# Exploring a minibinder's interface with a bacterial response regulator

The target is a bacterial response regulator, possibly a single domain of the protein. Its site combines a hydrophobic surface, formed by helix and strand residues, with an exposed strand edge.

Target sequence: RMMDDSFNYSDQPLVLVVDDVPDNLELMSELLLDSYRVKVASTGINALRIAASDTPPDLILLDVMMPGMDGYEVCRALKQNPRTENIPVIFLT

Starting 72-residue minibinder: MKIFKKILIVVDTLLDFINKNKDKKKSFEIHFKYDGDGVTISVTDKNGKDEDDMKELAKELFKSLEKEMKKQ

Modelled complex:
């Protein structure tokens, strides 16, 4: 596989990684960027904003244990919004 | 670093499964738990219980993870 195909980023699935720990976001992003487009969110509120944006992710990696809005609350909000209700979620517990 | 590689395998498998089944609903929830020695994965369908699709995805996830663990 080509390591960097910047000409065709729009052809790769977009993965949103949600975790309040910066080191986790960095490490997961490095692994995922080899194959996918990546966006990151360090809070549940930002995760919801990004998920409902003009460029919705194809998949959300969602840490459960986060301060403020936890992963279960984020998922509940995603499913109540018609723009985001069908995005698959992987919970990291 | 080993936990993140297992998560990547789950991501790869799920996205490949969804791509092969584009006509189906794709509201899967995967619960990935790591307790230091092992990995527990459960799959649920938000819209309801389509047991055949969930079982197929779970088998593919488990198979992919087993292959990676055997390399170690």
């Amino acid at each position: 596989r080509m390591m960097d195909d910047s000409f065709n980023y729009s052809d790769q699935p977009l993965v949103l990684v949600v975790d309040d720990v910066p080191d986790n976001l960095e490490l997961m992003s490095e692994l995922l960027l080899d194959s996918y487009r990546v966006k990151v969110a360090s809070t549940g509120i930002n995760a919801l904003r990004i998920a409902a944006s003009d460029t919705p992710p194809d998949l959300i990696l969602l840490d459960v244990m986060m301060p403020g809005m936890d992963g279960y609350e984020v998922c509940r909000a995603l499913k109540q919004n018609p723009r985001t209700e069908n995005i698959p979620v992987i919970f990291l517990t | 670093m080993k936990i993140f590689k297992k998560i990547l395998i789950v991501v790869d498998t799920l996205l490949d499964f969804i791509n092969k089944n584009k006509d189906k609903k794709k509201s899967f929830e995967i619960h990935f738990k790591y307790d230091g020695d092992g990995v527990t994965i459960s799959v649920t369908d938000k819209n309801g219980k389509d047991e055949d699709d969930m079982k197929e995805l779970a088998k593919e996830l488990f198979k992919s993870l087993e292959k990676e663990m055997k390399k170690q």

The binder's first helix lies against target M28, Y36, L59, L61 and I90, while its first strand pairs with the target backbone from V89 to T93. Each variant is made from the best design so far, called the parent. All structures and outcomes here are computed predictions, plausible but unverified by measurement.

## 1. L8S, V11Y and L14G

This variant's affinity is estimated to be far lower than the parent's. In the parent, binder V11 sits against target L32, Y36, L59 and L61, and binder L14 against target I90; binder L8 is peripheral. The variant cannot be placed reliably. Tyrosine may crowd the site, while glycine removes a packing side chain and may destabilize the helix.

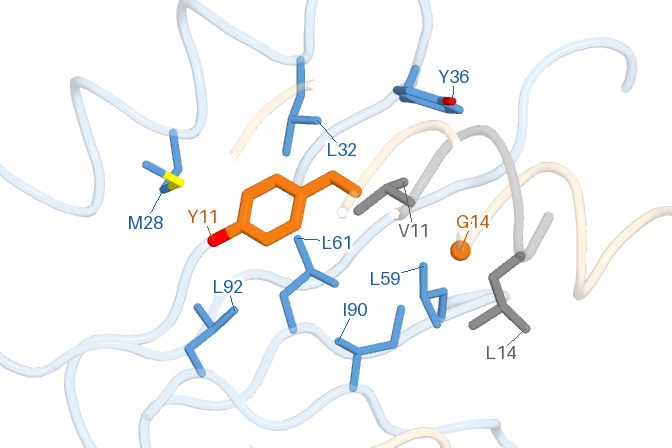
V11Y and L14G near target Y36, L59, L61 and I90, with old side chains gray, new ones orange and target residues blue. In every panel, a dashed line is a polar contact in that particular model; the text counts only contacts that most of the models share.

## 2. I30V and H31E

With these strand substitutions, the interaction is predicted to be essentially unaffected, so the parent stays. Valine, β-branched like isoleucine, keeps the backbone hydrogen bonds to target V89 and F91 and the packing against I90. Glutamate retains histidine's contact with target F91, reaches T93 and hydrogen-bonds to Y72, without a net benefit.

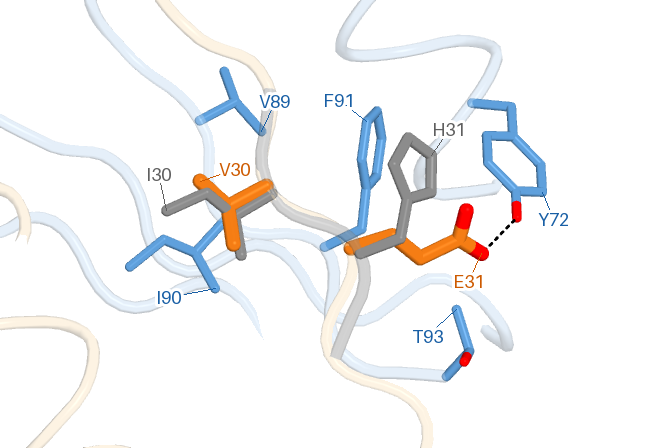
I30V and H31E beside target Y72, I90, F91 and T93.

## 3. F4L, K5I and K33D

This variant is expected to bind less tightly than the parent. Binder F4 spans target N24, L27, M28 and L31, whereas leucine reaches only L27 and M28. Binder position 5 loses a marginal contact, and position 33 still only grazes target T93. Reduced coverage of the target helix is a plausible cause, even though binder L8 picks up target L31.

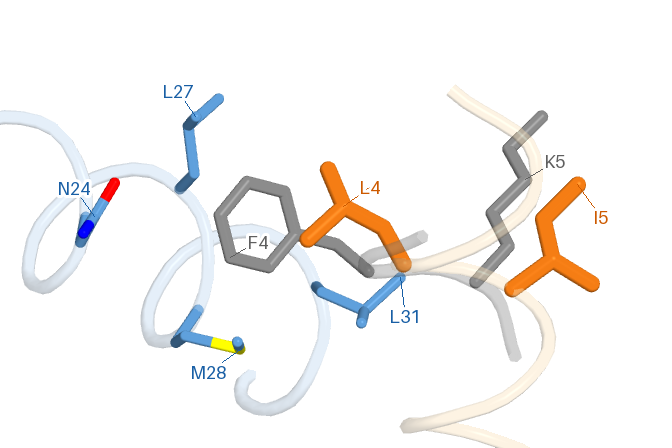
F4L and K5I with target N24, L27, M28 and L31.

## 4. F4Q and D12L

Estimated affinity falls far below the parent's, and no dependable bound arrangement emerges. Glutamine puts a polar amide where binder F4 covers a mostly hydrophobic patch. Leucine cannot reproduce binder D12's hydrogen bond to target Y36. Either loss could contribute, as this variant does not separate them.

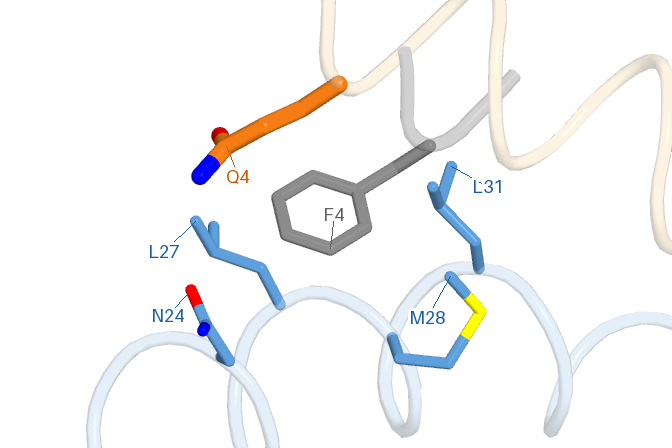
F4Q, overlaid on the parent's pose, with target N24, L27, M28 and L31.

## 5. K5V and E29V

The modelled interaction is largely unaffected, and neither substitution is kept. Binder position 5 skims target L31 before and after. On the binder strand, V29 keeps target F91 but loses K79. Elsewhere, binder K46 gains a salt bridge to target E85 and binder F4 loses target N24, so small changes may cancel.

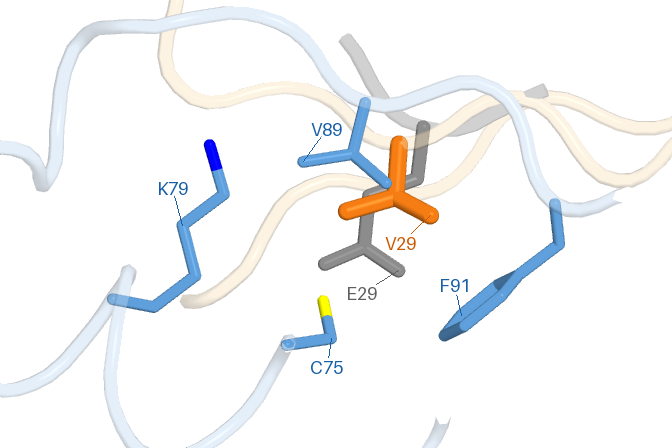
E29V among target C75, K79, V89 and F91.

## 6. D12K and L15F

This variant is predicted to bind about as tightly as the parent, which is retained. Lysine gives up the hydrogen bond to target Y36. Phenylalanine keeps leucine's contacts with target P13, Y36 and L59 and adds V15 and D58, while binder I18 leaves target P88. The hydrogen bond appears dispensable here, which casts more suspicion on F4Q in variant 4.

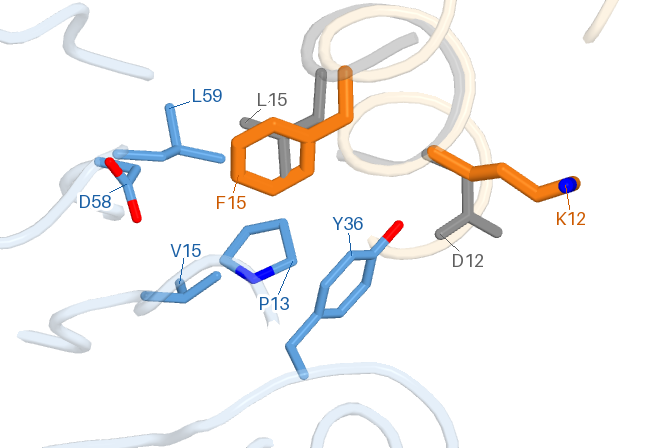
L15F and D12K near target P13, V15, Y36, D58 and L59.

## 7. V11M, E29S and F32Y

Affinity is estimated to be lower than the parent's. Methionine adds target V15 to valine's contacts, but the binder strand loosens. Serine only brushes target K79 and F91, and tyrosine loses phenylalanine's backbone hydrogen bonds to target F91 and T93 and its packing against L92. Weaker strand pairing may outweigh the added helix contact.

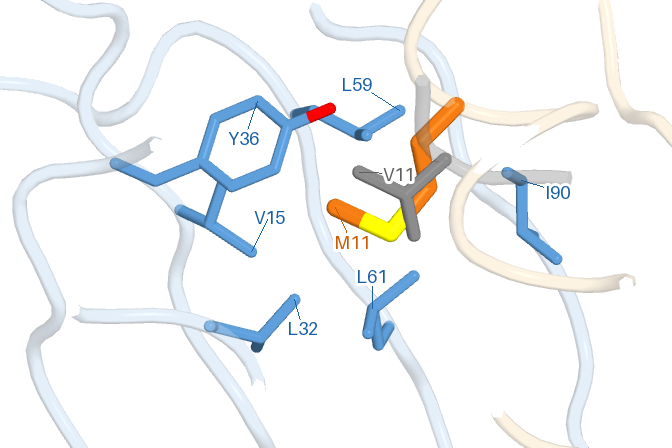
V11M among target V15, L32, Y36, L59 and L61.

## 8. F4M and K26H

These substitutions leave the computed interaction about the same and are not carried forward. Methionine loses target N24 but still covers L27, M28 and L31, suggesting that a long, flexible hydrophobic chain can stand in for the ring. In the binder loop, position 26 gives up only faint contacts with target N86 and P88.

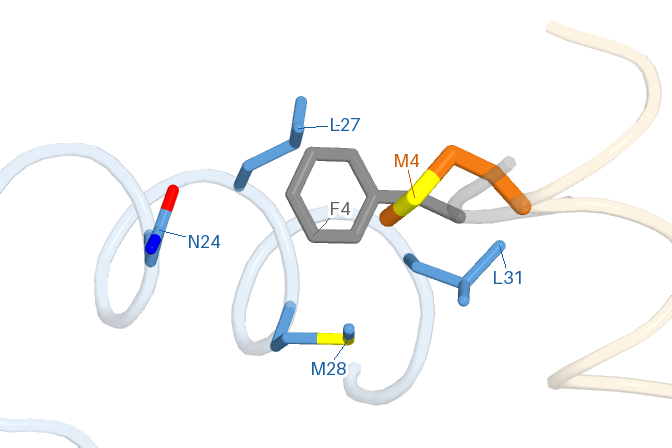
F4M facing target N24, L27, M28 and L31.

## 9. D12Y and L15M

Binding is expected to be about as tight as before, so the parent stands. Tyrosine rests against target Y36 without aspartate's hydrogen bond, and methionine preserves leucine's contacts with target P13, Y36 and L59. This stretch of the binder helix seems to accommodate several side-chain shapes.

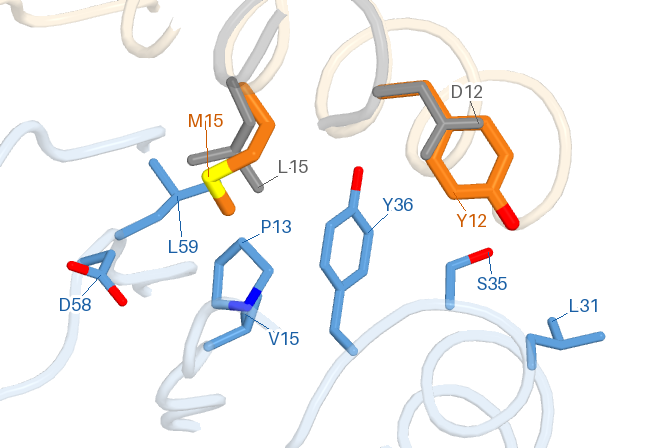
L15M and D12Y beside target P13, Y36 and L59.

## 10. V10I, L15F and K26R

Estimated affinity is close to the parent's, and the variant is set aside. Binder F15 again adds target V15 and D58, but binder position 10 eases away from target I90, and position 26 remains marginal. Binder I18 and F32 lose their packing on target P88 and L92, respectively. The larger ring's extra reach may be offset by these losses.

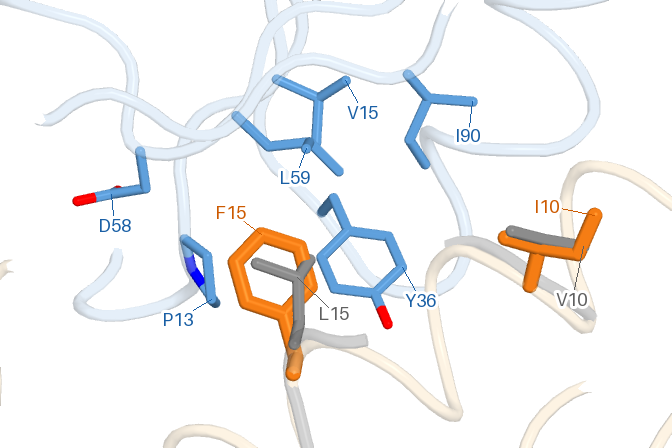
L15F and V10I with target V15, Y36, D58, L59 and I90.

## 11. H31Y and N47Q

Interaction with the target is predicted to be disfavored relative to the parent. Tyrosine lies against target F91 as histidine does, and binder loop position 47 still only grazes target N86. Binder F4 loses target N24, but that also happens in variant 5 without a net cost. The contacts do not explain this result.

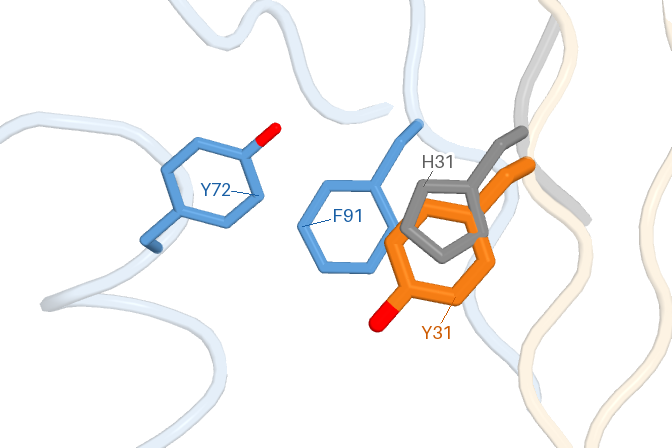
H31Y near target Y72 and F91.

## 12. L8K and H31E

This variant is modelled to bind about as tightly as the parent and does not replace it. Where binder L8 has only glancing contacts, lysine lays its aliphatic stem against target L31 and L32 and hydrogen-bonds to S35. Binder E31 again bonds to target Y72. Such polar contacts may do little more than repay the cost of displacing water.

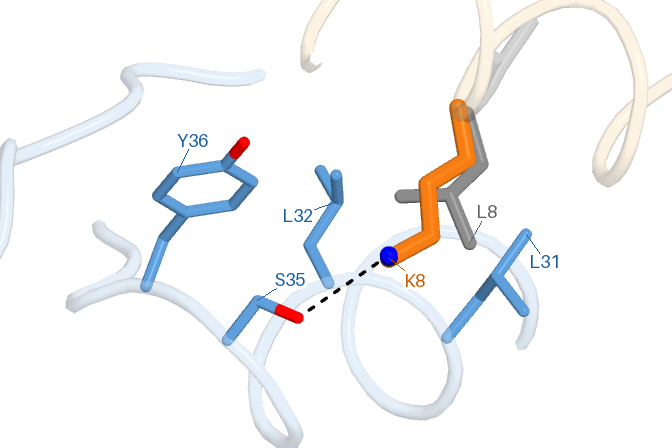
L8K beside target L31, L32, S35 and Y36.

## 13. S27G, E29I and K33D

Affinity is estimated to be higher than the parent's, and this variant becomes the new parent. Glycine turns a marginal loop contact into a backbone hydrogen bond to target K79. Isoleucine, hydrophobic and well suited to strands, adds target C75 to the existing K79 and F91 contacts. Aspartate hydrogen-bonds to target T93, which lysine only skims.

Binder K46 also gains a salt bridge to target E85 and a hydrogen bond to N86, although binder D12 and F32 lose some packing. The strand and nearby loops may seat better together, but no single substitution can take the credit.

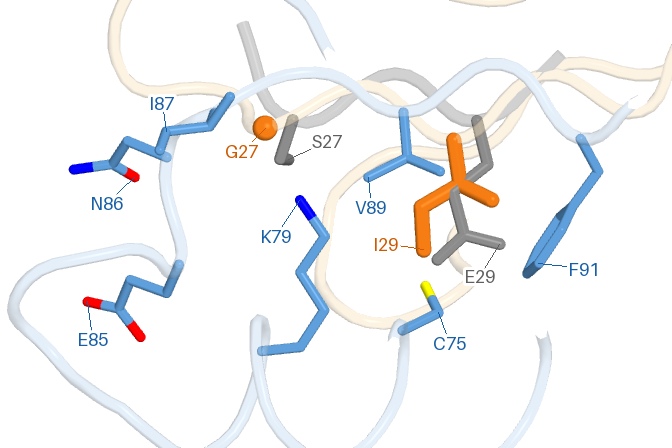
E29I and S27G among target C75, K79, E85, N86 and F91.

## 14. M1S and K25E

The interaction is predicted to be favored further, so both substitutions join the parent. Binder position 1 has no persistent target contact in either design, and loop position 25 stays at the fringe of target N86. Elsewhere, binder F28 gains packing against target P88, and binder F32 regains target L92. The substituted residues' own contacts do not explain the gain, which may be indirect.

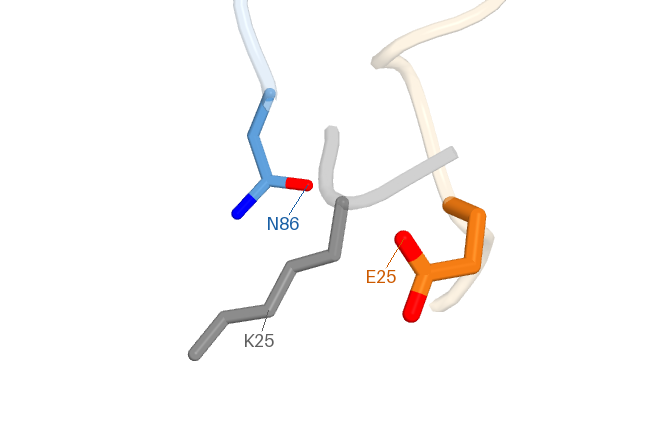
K25E near target N86.

## 15. I30L and K46E

This variant is expected to bind far less tightly than the parent, and its position on the target is uncertain. Binder I30 lies in the middle of the strand pairing, against target I90, and leucine lacks its β-branching. K46E replaces the salt-bridge partner of target E85 with a like charge. Repulsion, a poorer strand fit or both could be responsible.

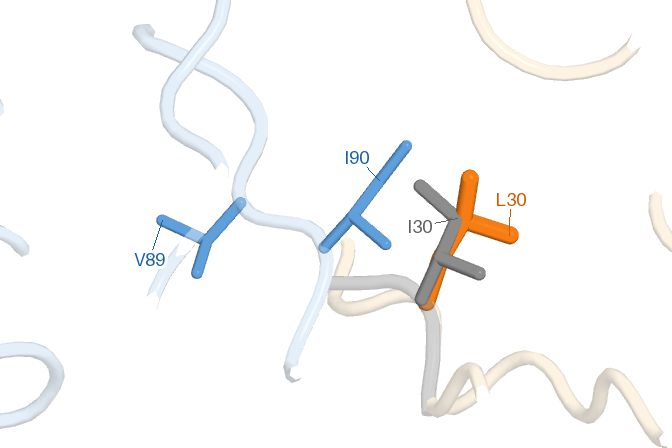
I30L with target V89 and I90.

## 16. F4L, D45E and N47K

Estimated affinity is lower than the parent's. Leucine contacts target M28 and L31 but gives up N24 and L27, and binder I7 loses target L61. Neither loop substitution makes a lasting target contact, though binder K46, between them, loses target K79. This second decline with F4L suggests that leucine fits the patch poorly, although neither variant isolates it.

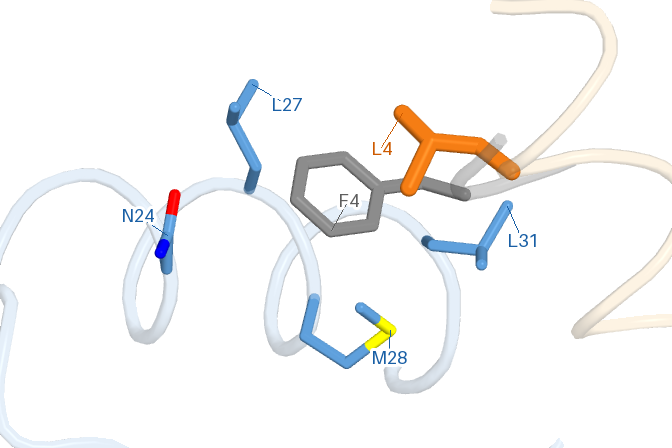
F4L facing target N24, L27, M28 and L31.

## 17. K5I, V11I and F32L

The computed interaction is about unchanged, and the parent stays. Binder I5 makes no sustained contact, while I11 keeps target Y36 and L59 but loses L61. Binder L32 packs against target I90 instead of L92 and preserves the backbone hydrogen bonds to F91 and T93. An aromatic ring seems unnecessary here while the pairing holds.

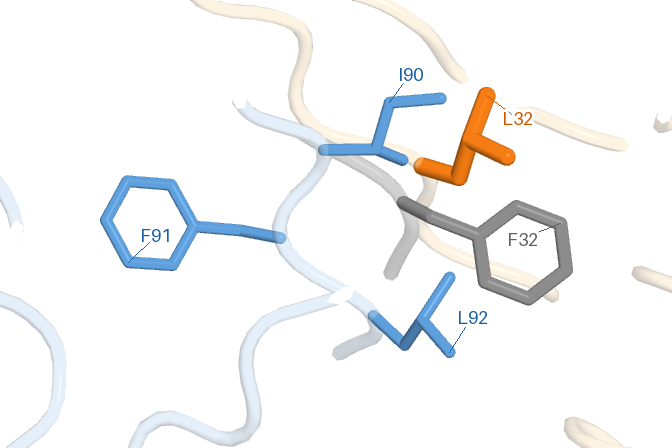
F32L beside target I90, F91 and L92.

## 18. I7L, K22A and F32L

This variant is predicted to bind less tightly than the parent. Binder position 7 keeps target M28 and L61 but trades L92 for L31, and position 22 stays off the interface. Binder L32 again shifts to target I90, now retaining only one backbone hydrogen bond, to T93. Comparison with variant 17 points to I7L, or its combination with F32L, since both positions let go of target L92.

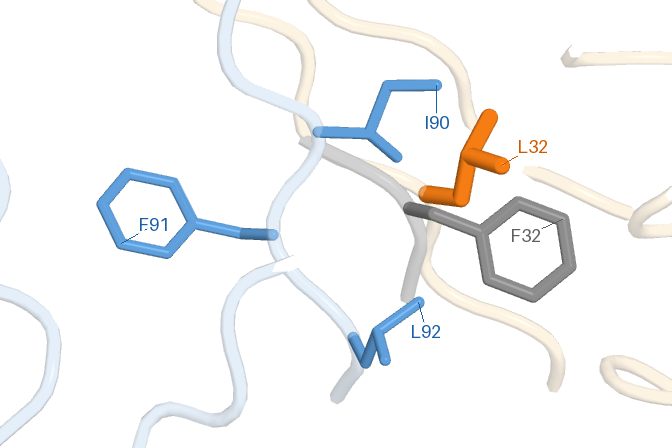
F32L with target I90, F91 and L92.

## The resulting design

The best design is variant 14, which carries M1S, K25E, S27G, E29I and K33D and is predicted to bind far better than the start.

Final sequence: SKIFKKILIVVDTLLDFINKNKDKEKGFIIHFDYDGDGVTISVTDKNGKDEDDMKELAKELFKSLEKEMKKQ

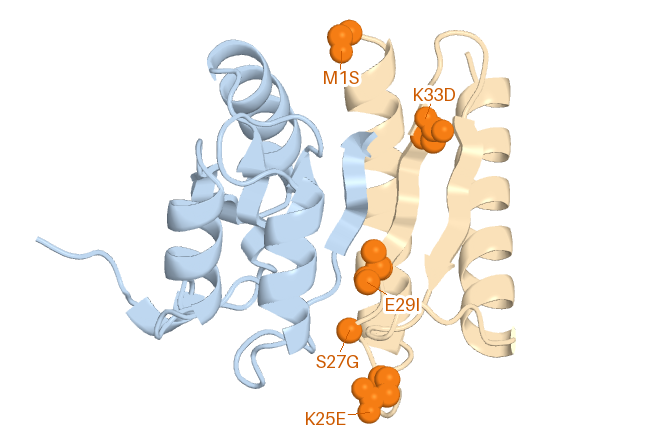
The final complex, with the target pale blue, the binder pale orange and side chains that differ from the start as orange spheres.

## What this target wants from a binder

The predictions favor a hydrophobic helix face beside a well-paired strand, though every preference is inferred from combined substitutions. On the binder helix, position 4 suits phenylalanine or methionine, which reach across the target helix. Position 7 suits isoleucine, and position 11 a compact valine or isoleucine against target Y36 and L59. Binder L14 covers target L59 and I90, while position 15 accepts leucine, methionine or phenylalanine.

Along the strand, the predictions favor intact backbone hydrogen bonds from binder positions 28, 30 and 32 to target V89, F91 and T93. Position 30 suits a β-branched residue, and position 32 phenylalanine or, with I7 retained, leucine. Binder G27, I29 and D33 are favored as a group, as are S1 and E25, with a positive charge at position 46 facing target E85.

Substitutions to avoid, because they appear in variants with weaker predicted binding, include leucine or glutamine at binder position 4, leucine at 7 or 30, tyrosine or methionine at 11, glycine at 14, tyrosine at 31 or 32, and glutamate at 46. Extra hydrogen bonds to target S35 or Y72 bring no clear predicted gain.